Side-chain requirements for a nanobody against a CatB-related O-acetyltransferase

The site considered here, on a CatB-related O-acetyltransferase from Bacteroides salyersiae, posed a problem of mixed chemistry. Aromatic and aliphatic side chains lay among lysines and acidic residues, so a binder had to cover nonpolar surface while accommodating charges of both signs. All structures and binding outcomes below were predicted by computation, not measured.

Target sequence: MRFEFLFRNRFCRGIIAIYHTYFSFKRSSLAYCHESVRIGTPFIVGNPKNVFLYENVSIGGGEISATNAKFIMKKNSVCSSGLMVRTGNHYQEVGKLFRLIDDAYKLEHGLVEKFDKDVVVEEDVWLGVNVTLLSGVTVGRGAIVAAGSVVTKDVPPYSVVGGVPARFIKFKWPLEDILKHERIIYTVDERISENKLVEIVGQYCK

Starting nanobody (VHH, 114 residues): QVQLVETGGGLVQPGGSLRLSCTASGFTFSKDFNTWYRQAPGKQRELVAVIAPGDGSTNYTDSVRGRFTISRDNTKNMVYLQMNSLKPEDTAVYYCNVVTGSSWGQGTQVTVSS

Co-folded model of the target and the binder:
């Protein structure tokens, strides 16, 4: 009732509108954001011209810092709230204070490509709530990243990983069902090759 | 291997126009996002324009919005950047690429000077 009174006041509605405008994320600031993308709040993006959100991506909110490298989230991938992405990494040097080693220092000494690397979420990935993706990782097609995980290494396609740091738990399906899924969903030129999937699954099924 | 070749750069006066072209071998542009980047001396490459696969929807960095137009000709497998109302700050080497691509061409120099 008191809140409804504030909504009826033109001055208070003006303040609410200014707050939303000032703190609202703008989709047009991204390098690409397909019209079908759904984004929850709060959502904070540093270096938004490095962020590409493909068709049918859903992000329940979080923070993306895409320093000197791209964050790419491919078709049909879904993240719950609290996504944290960092494409940037810090160079450390014996005898130099951390705060004195900035992006200008990295650029001047040819260190950007070594420390700032793309983060890629492939197609049809599910990221649980409060997942962190660090510099240079690829989350493979169809993978599931358990809630609260910190991903520091590539995640195999169709795998379930979790923890801090994230570790392989299992494949989502037996190999035959992975292959069946690929045949149903993807065209021949989009599929991960059968030989590659056999090799990947074999690495984890000792 | 994918090879990308940029053409159409040159010297132009402020307010002028140029049309850049991008060709590729071993690659079909319509299957991924196509991008134009530029790199001024002493700076990192920065995104200029992007065009999506399929519906061809586009986006631009703010400094070029309304002046530059990215387009794709799927029949010729070519990507273009039409640059109008050029300004001195548009001076750079321009590169085309694909969003997931890791290889860069030589680029094409655009110089805007009186």

Residues were numbered sequentially along each chain, without an antibody numbering scheme, and all mutations were in the binder. Each design was made from and compared with the best one so far, termed the template.

In the starting model, binder Phe33 in CDR1 lay against target Tyr32 and Tyr54. In CDR2, Val50, Ala52 and Ser57 also met target Tyr32, while Asn59 hydrogen-bonded to the backbone of target Leu30 and Ala31. Val99 in CDR3 rested on target Phe52 and Ile72.

The first design carried D32E in CDR1 and was predicted to improve binding. The aspartate had only grazed target Tyr54, and the longer glutamate kept no persistent contact, although binder Gln44 in the framework gained a hydrogen bond to target Asn68. Local contacts therefore did not explain the gain. This design became the template.

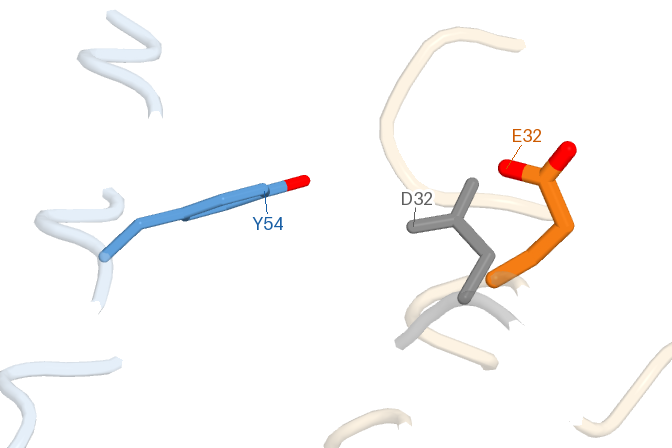
D32E near target Tyr54, with the old side chain in gray, the new one in orange and target residues in blue. Throughout, dashed lines are the polar contacts of just the one model drawn; the description keeps to bonds found in a majority of the models.

The second design combined F33H in CDR1, G54E in CDR2 and V98I in CDR3, and was predicted to stabilize the complex greatly. Binder His33 kept the phenylalanine's packing on target Tyr32 and Tyr54, with a more polar ring. Where glycine had offered no contact, binder Glu54 formed a salt bridge with target Lys75, despite the nearby negative charges of target Glu55 and Glu190. Neither side chain at position 98 engaged the target. Elsewhere, binder Asp55 gained a hydrogen bond to target His34, while binder Lys31 lost a salt bridge with target Asp189. The new ion pair plausibly contributed, but no mutation could be credited alone. All three entered the template.

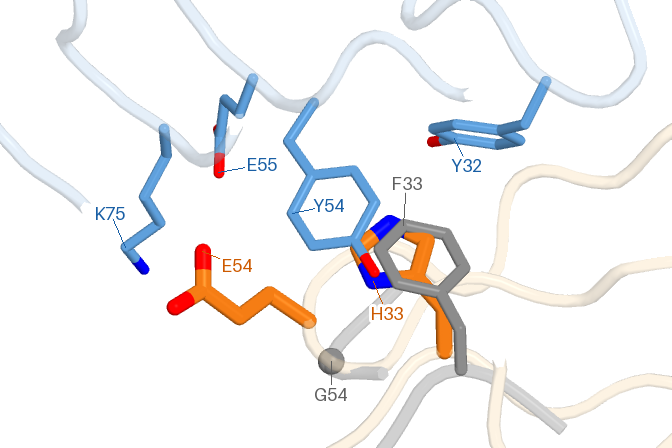
F33H and G54E with target Tyr32, Tyr54, Glu55 and Lys75.

With E54D and S57R, both in CDR2, the third design was about level with the template by the score. The shorter acid still paired with target Lys75 and no longer approached target Glu190. Binder Arg57 exchanged the serine's hydrogen bond to target Tyr32 for packing and a salt bridge with target Glu35. An extra ion pair thus brought no net benefit, perhaps because exposed charges are already well solvated by water. The template was retained.

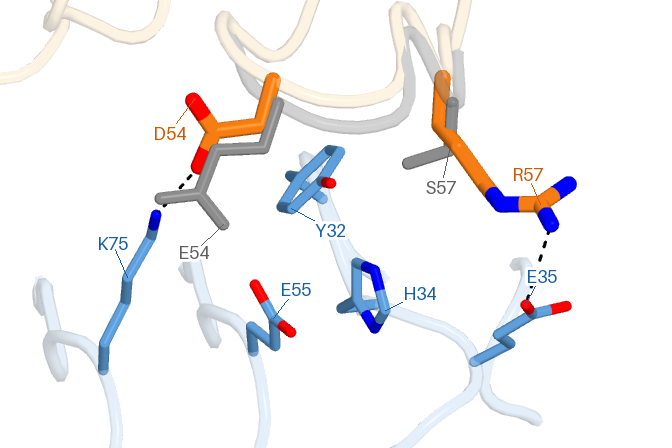
E54D and S57R with target Tyr32, His34, Glu35, Glu55 and Lys75.

H33D, the sole mutation in the fourth design, was predicted to impair binding severely. The histidine had contacted both target tyrosines, whereas aspartate packed on and hydrogen-bonded to target Tyr54 but lost target Tyr32. The hydrogen bond apparently could not repay the lost packing and the cost of placing a carboxylate against an aromatic surface. The design was discarded.

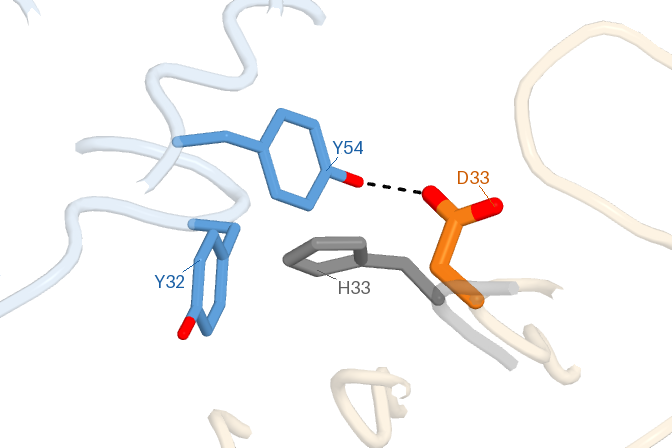
H33D with target Tyr32 and Tyr54.

The fifth design introduced A52L and S57L into CDR2 and was far inferior by the score. Binder Ala52 had packed on target Tyr32, and binder Ser57 had hydrogen-bonded to it. With two leucines, no reliable binding arrangement was obtained. Crowding around the tyrosine was a possible cause, more probably from position 52, since position 57 had accepted a large arginine. Neither mutation was kept.

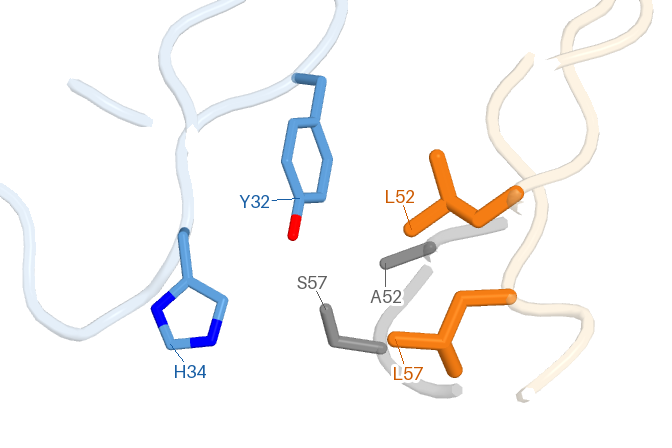
A52L and S57L with target Tyr32 and His34.

In the sixth design, V99M in CDR3 was predicted to destabilize the complex strongly. The valine had packed on target Phe52 and Ile72 while its backbone hydrogen-bonded to target Lys70. The methionine variant could not be placed on the target with confidence and was dropped. Hydrophobicity alone was evidently insufficient, and the compact, β-branched shape of valine may have suited this patch of β-strands better than a long, flexible chain.

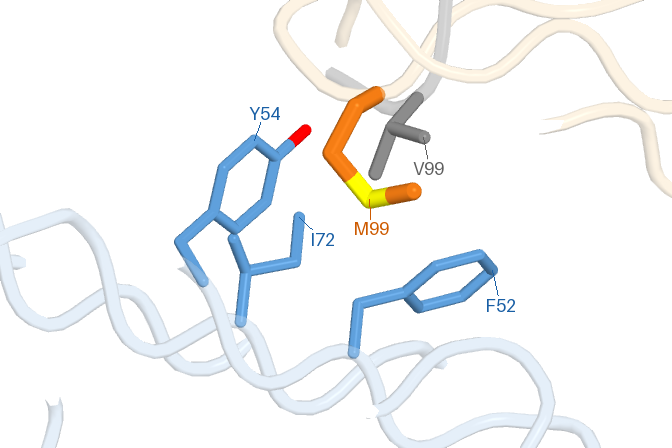
V99M with target Phe52, Tyr54 and Ile72.

The seventh design contained K31R in CDR1, A52L in CDR2 and V99T in CDR3, and ranked far below the template. Its bound orientation was uncertain. Binder Lys31 had only brushed target Glu190, so the other two mutations were the likelier causes. Leucine again added bulk beside target Tyr32, and threonine, although shaped like valine, would bring a hydroxyl to the nonpolar target Phe52 and Ile72. The effects could not be separated, and the template stood.

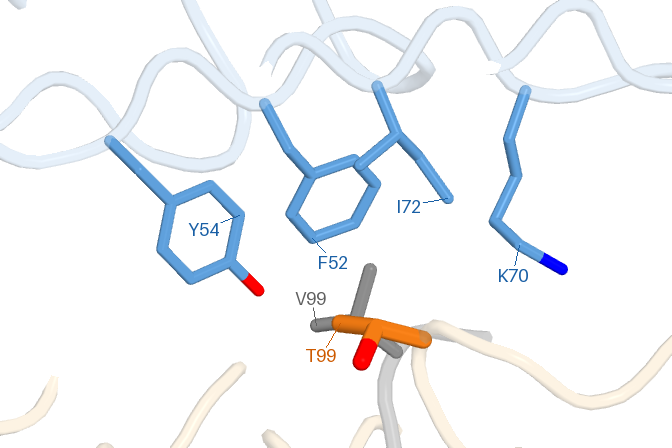
V99T with target Phe52, Tyr54, Lys70 and Ile72.

T35S in CDR1 and D55N in CDR2 made the eighth design inferior by the score. Serine, a methyl group smaller, lost the threonine's marginal contact with target Phe52. Asparagine removed a negative charge near target Glu35 but replaced the aspartate's hydrogen bond to target His34 with only a glancing contact. Either loss might have outweighed the relief of repulsion. The pair was not adopted.

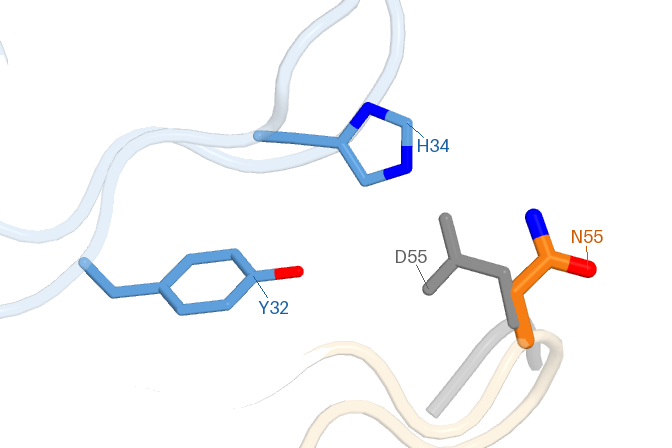
D55N with target Tyr32 and His34.

The ninth design, with N59S in CDR2 and V99L and T100A in CDR3, was predicted to impair binding greatly. No dependable model of the complex emerged. Serine may have been too short to reproduce the asparagine's hydrogen bonds to the backbone of target Leu30 and Ala31. Leucine altered the shape presented to target Phe52 and Ile72, and alanine trimmed a threonine that had lightly touched target Ile72 and Lys74. The cause remained unassigned, and none of the three was retained.

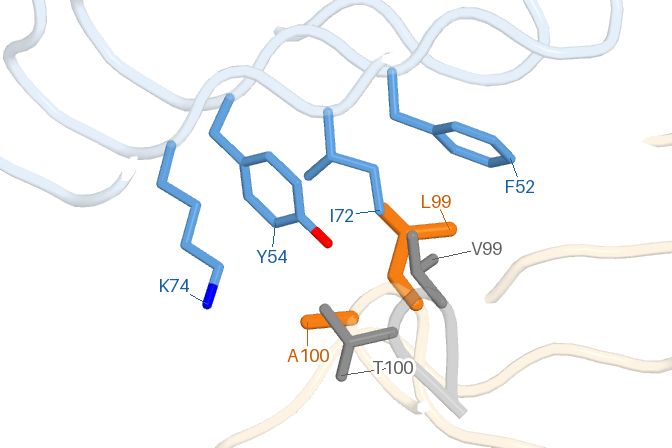
V99L and T100A with target Phe52, Tyr54, Ile72 and Lys74.

For the tenth design, N59H in CDR2 was paired with G101Q in CDR3, and a large destabilization of the complex was predicted. The binder's position was again unresolved. A rigid imidazole might not match the asparagine's hydrogen-bond geometry at the target backbone, while glutamine added a side chain where glycine had skimmed target Lys70. Either could have been responsible, and the template was unchanged.

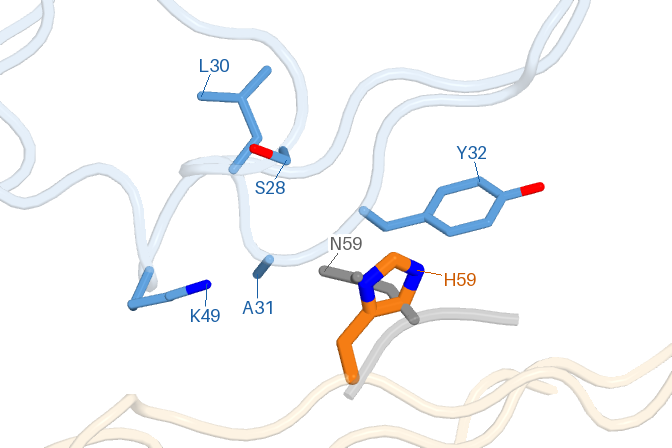
N59H with target Ser28, Leu30, Ala31, Tyr32 and Lys49.

The eleventh design bore D55F in CDR2 and T100I in CDR3 and was much inferior by the score. Phenylalanine could not make the aspartate's side-chain hydrogen bond to target His34, and isoleucine replaced a small polar residue at the edge of target Ile72 and Lys74. These polar surroundings may have been unsuited to added hydrophobic bulk, although the model was too uncertain to show new contacts. Both mutations were set aside.

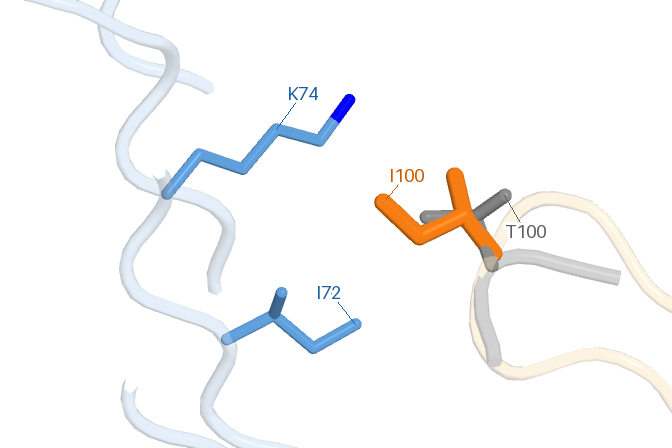
T100I with target Ile72 and Lys74.

S57G in CDR2, the twelfth design, left predicted binding essentially unchanged. Glycine gave up the serine's hydrogen bond to target Tyr32 and stayed only faintly in contact with it. Together with the arginine variant, this suggested that the bond contributed little. The template kept its serine.

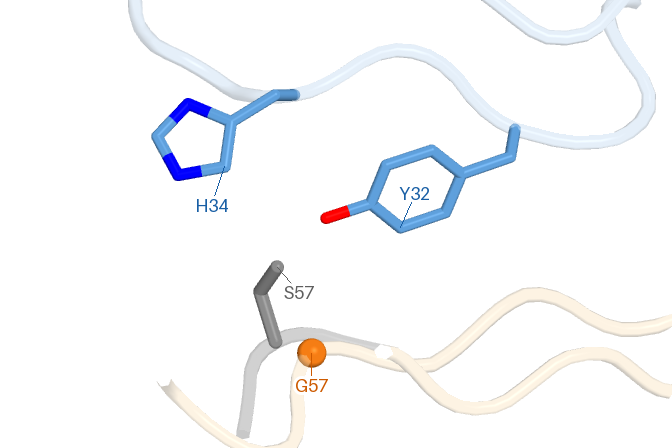
S57G with target Tyr32 and His34.

The thirteenth design combined H33V in CDR1 with D55N and N59K in CDR2, and was predicted neither to stabilize nor to destabilize the complex appreciably. The binder shifted on the target. Binder Val33 covered both target tyrosines and also target Phe52, showing that a ring was not obligatory. Binder Lys59 hydrogen-bonded to the backbone of target Ser28 and Leu30 rather than Leu30 and Ala31, and binder Asn55 lost touch with target His34. The salt bridge to target Lys75 disappeared, while one formed between binder Arg45 and target Glu113. Gains and losses apparently balanced, and the template was not replaced.

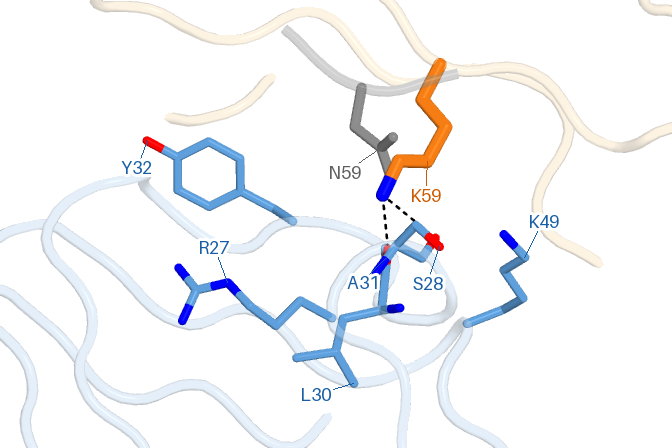
N59K with target Arg27, Ser28, Leu30, Ala31, Tyr32 and Lys49.

The fourteenth design carried H33F in CDR1, S57G in CDR2 and G101K in CDR3, and was predicted to impair binding. Phenylalanine packed on the same two target tyrosines as histidine, and glycine again surrendered the hydrogen bond to target Tyr32. Binder Lys101 lay at the fringe of target Lys70, a potentially unfavorable pairing of like charges. Because S57G alone had been neutral, suspicion fell on the other two mutations, but the contacts did not distinguish them. The design was not carried forward.

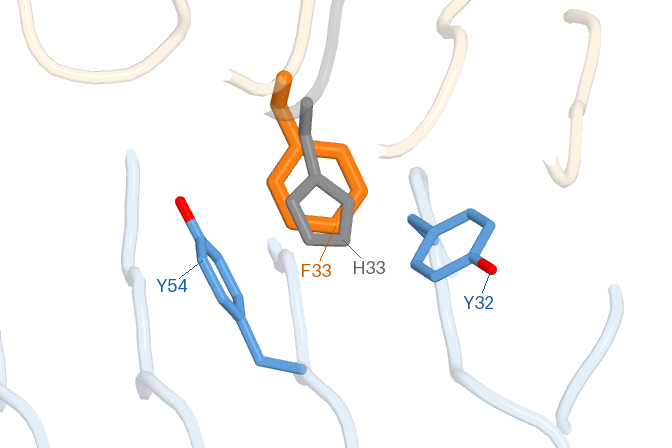
H33F with target Tyr32 and Tyr54.

N59Y in CDR2 was tested alone in the fifteenth design, which proved far inferior by the score. In place of the asparagine's fit against target Leu30 and Ala31, no credible bound arrangement was found. As flexible lysine had been accommodated in a shifted complex, the difficulty was probably a rigid ring unable to adapt to the target backbone, rather than length as such. Asparagine was retained.

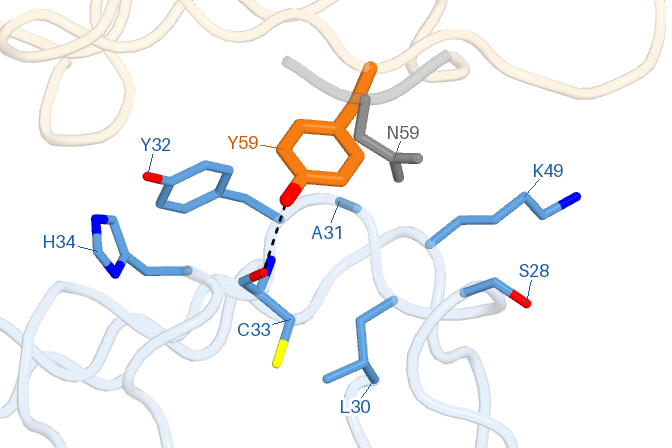
N59Y with target Ser28, Leu30, Ala31, Tyr32, Cys33, His34 and Lys49.

The sixteenth design, A52G in CDR2, was predicted to destabilize the complex substantially. Removing one methyl group abolished this residue's packing on target Tyr32. Binder Val50 also lost that tyrosine, and binder Asp55 lost its hydrogen bond to target His34. New polar contacts, from binder Lys31 to target Asp189 and binder His33 to target Tyr54, did not compensate. Alanine, which stayed in the template, seemed to fill a small space and may also have restrained the loop.

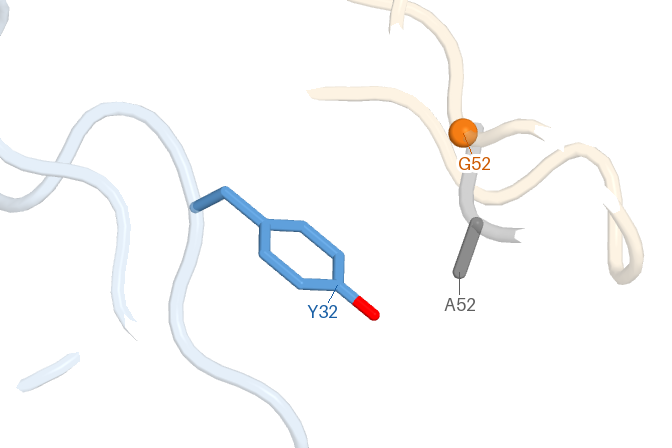
A52G with target Tyr32.

In the seventeenth design, G56D in CDR2 and G101P in CDR3 were predicted to improve binding. Neither new residue contacted the target persistently, and the glycine's slight contact with target Lys70 was lost. However, binder Glu32 now packed on target Tyr54, and both it and binder His33 hydrogen-bonded to that tyrosine. Binder Val50 left target Tyr32, and the bond from binder Asp55 to target His34 was lost. Replacing flexible glycines may have favored a better arrangement of the loops, although neither mutation was tested alone. This design became the template.

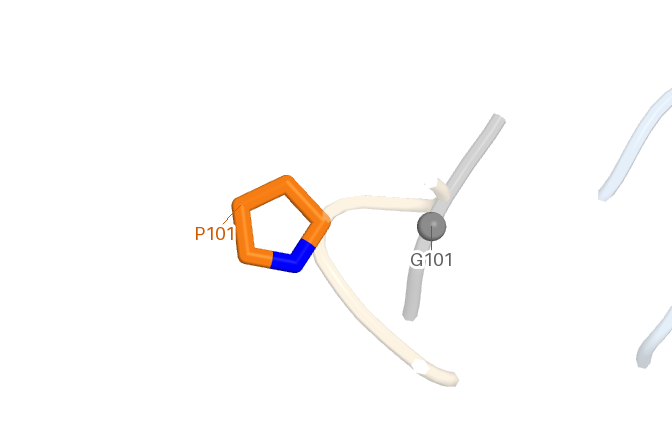
G101P, with the old binder superposed on the new pose and no target residue near enough to be drawn.

The seventeenth design was the best overall. It carried D32E, F33H, G54E, G56D, V98I and G101P, was far superior to the starting nanobody by the score, and had a confidently modelled interface.

Final sequence: QVQLVETGGGLVQPGGSLRLSCTASGFTFSKEHNTWYRQAPGKQRELVAVIAPEDDSTNYTDSVRGRFTISRDNTKNMVYLQMNSLKPEDTAVYYCNIVTPSSWGQGTQVTVSS

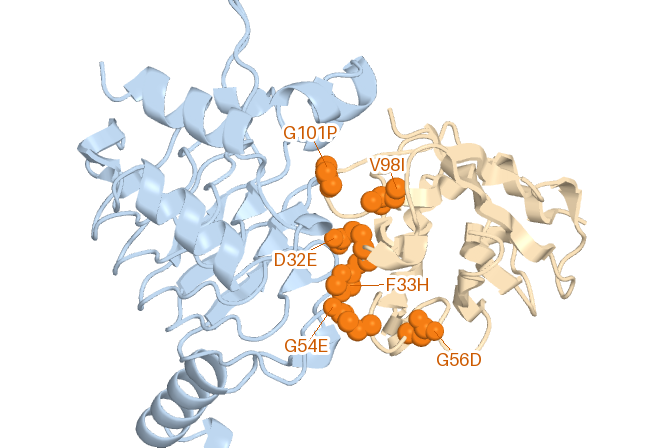
The whole final complex, with the target in pale blue, the binder in pale orange and side chains that differ from the start as orange spheres.

Overall, the predictions favored closely fitted side chains over added bulk. Target Tyr32 and Tyr54 were best served by alanine at binder position 52 and an uncharged residue able to pack on both rings at position 33, with histidine there and binder Glu32 also hydrogen-bonding to target Tyr54. Target Phe52 and Ile72 favored valine at binder position 99, flanked in the final model by Thr35 and Thr100, with binder Asn97 and Ser102 hydrogen-bonding to target Lys70. The backbone of target Leu30 and Ala31 called for an adaptable hydrogen-bonding residue at position 59, asparagine being the best supported. An acid at position 54 suited target Lys75, position 57 was permissive, and Asp56 with Pro101 appeared to help indirectly. The predictions argued against aspartate at 33, glycine at 52, methionine at 99 and tyrosine at 59. Less certainly, because they appeared only in combinations, they also disfavored leucine at 52, leucine or threonine at 99, serine or histidine at 59, and larger hydrophobic residues at 55 and 100.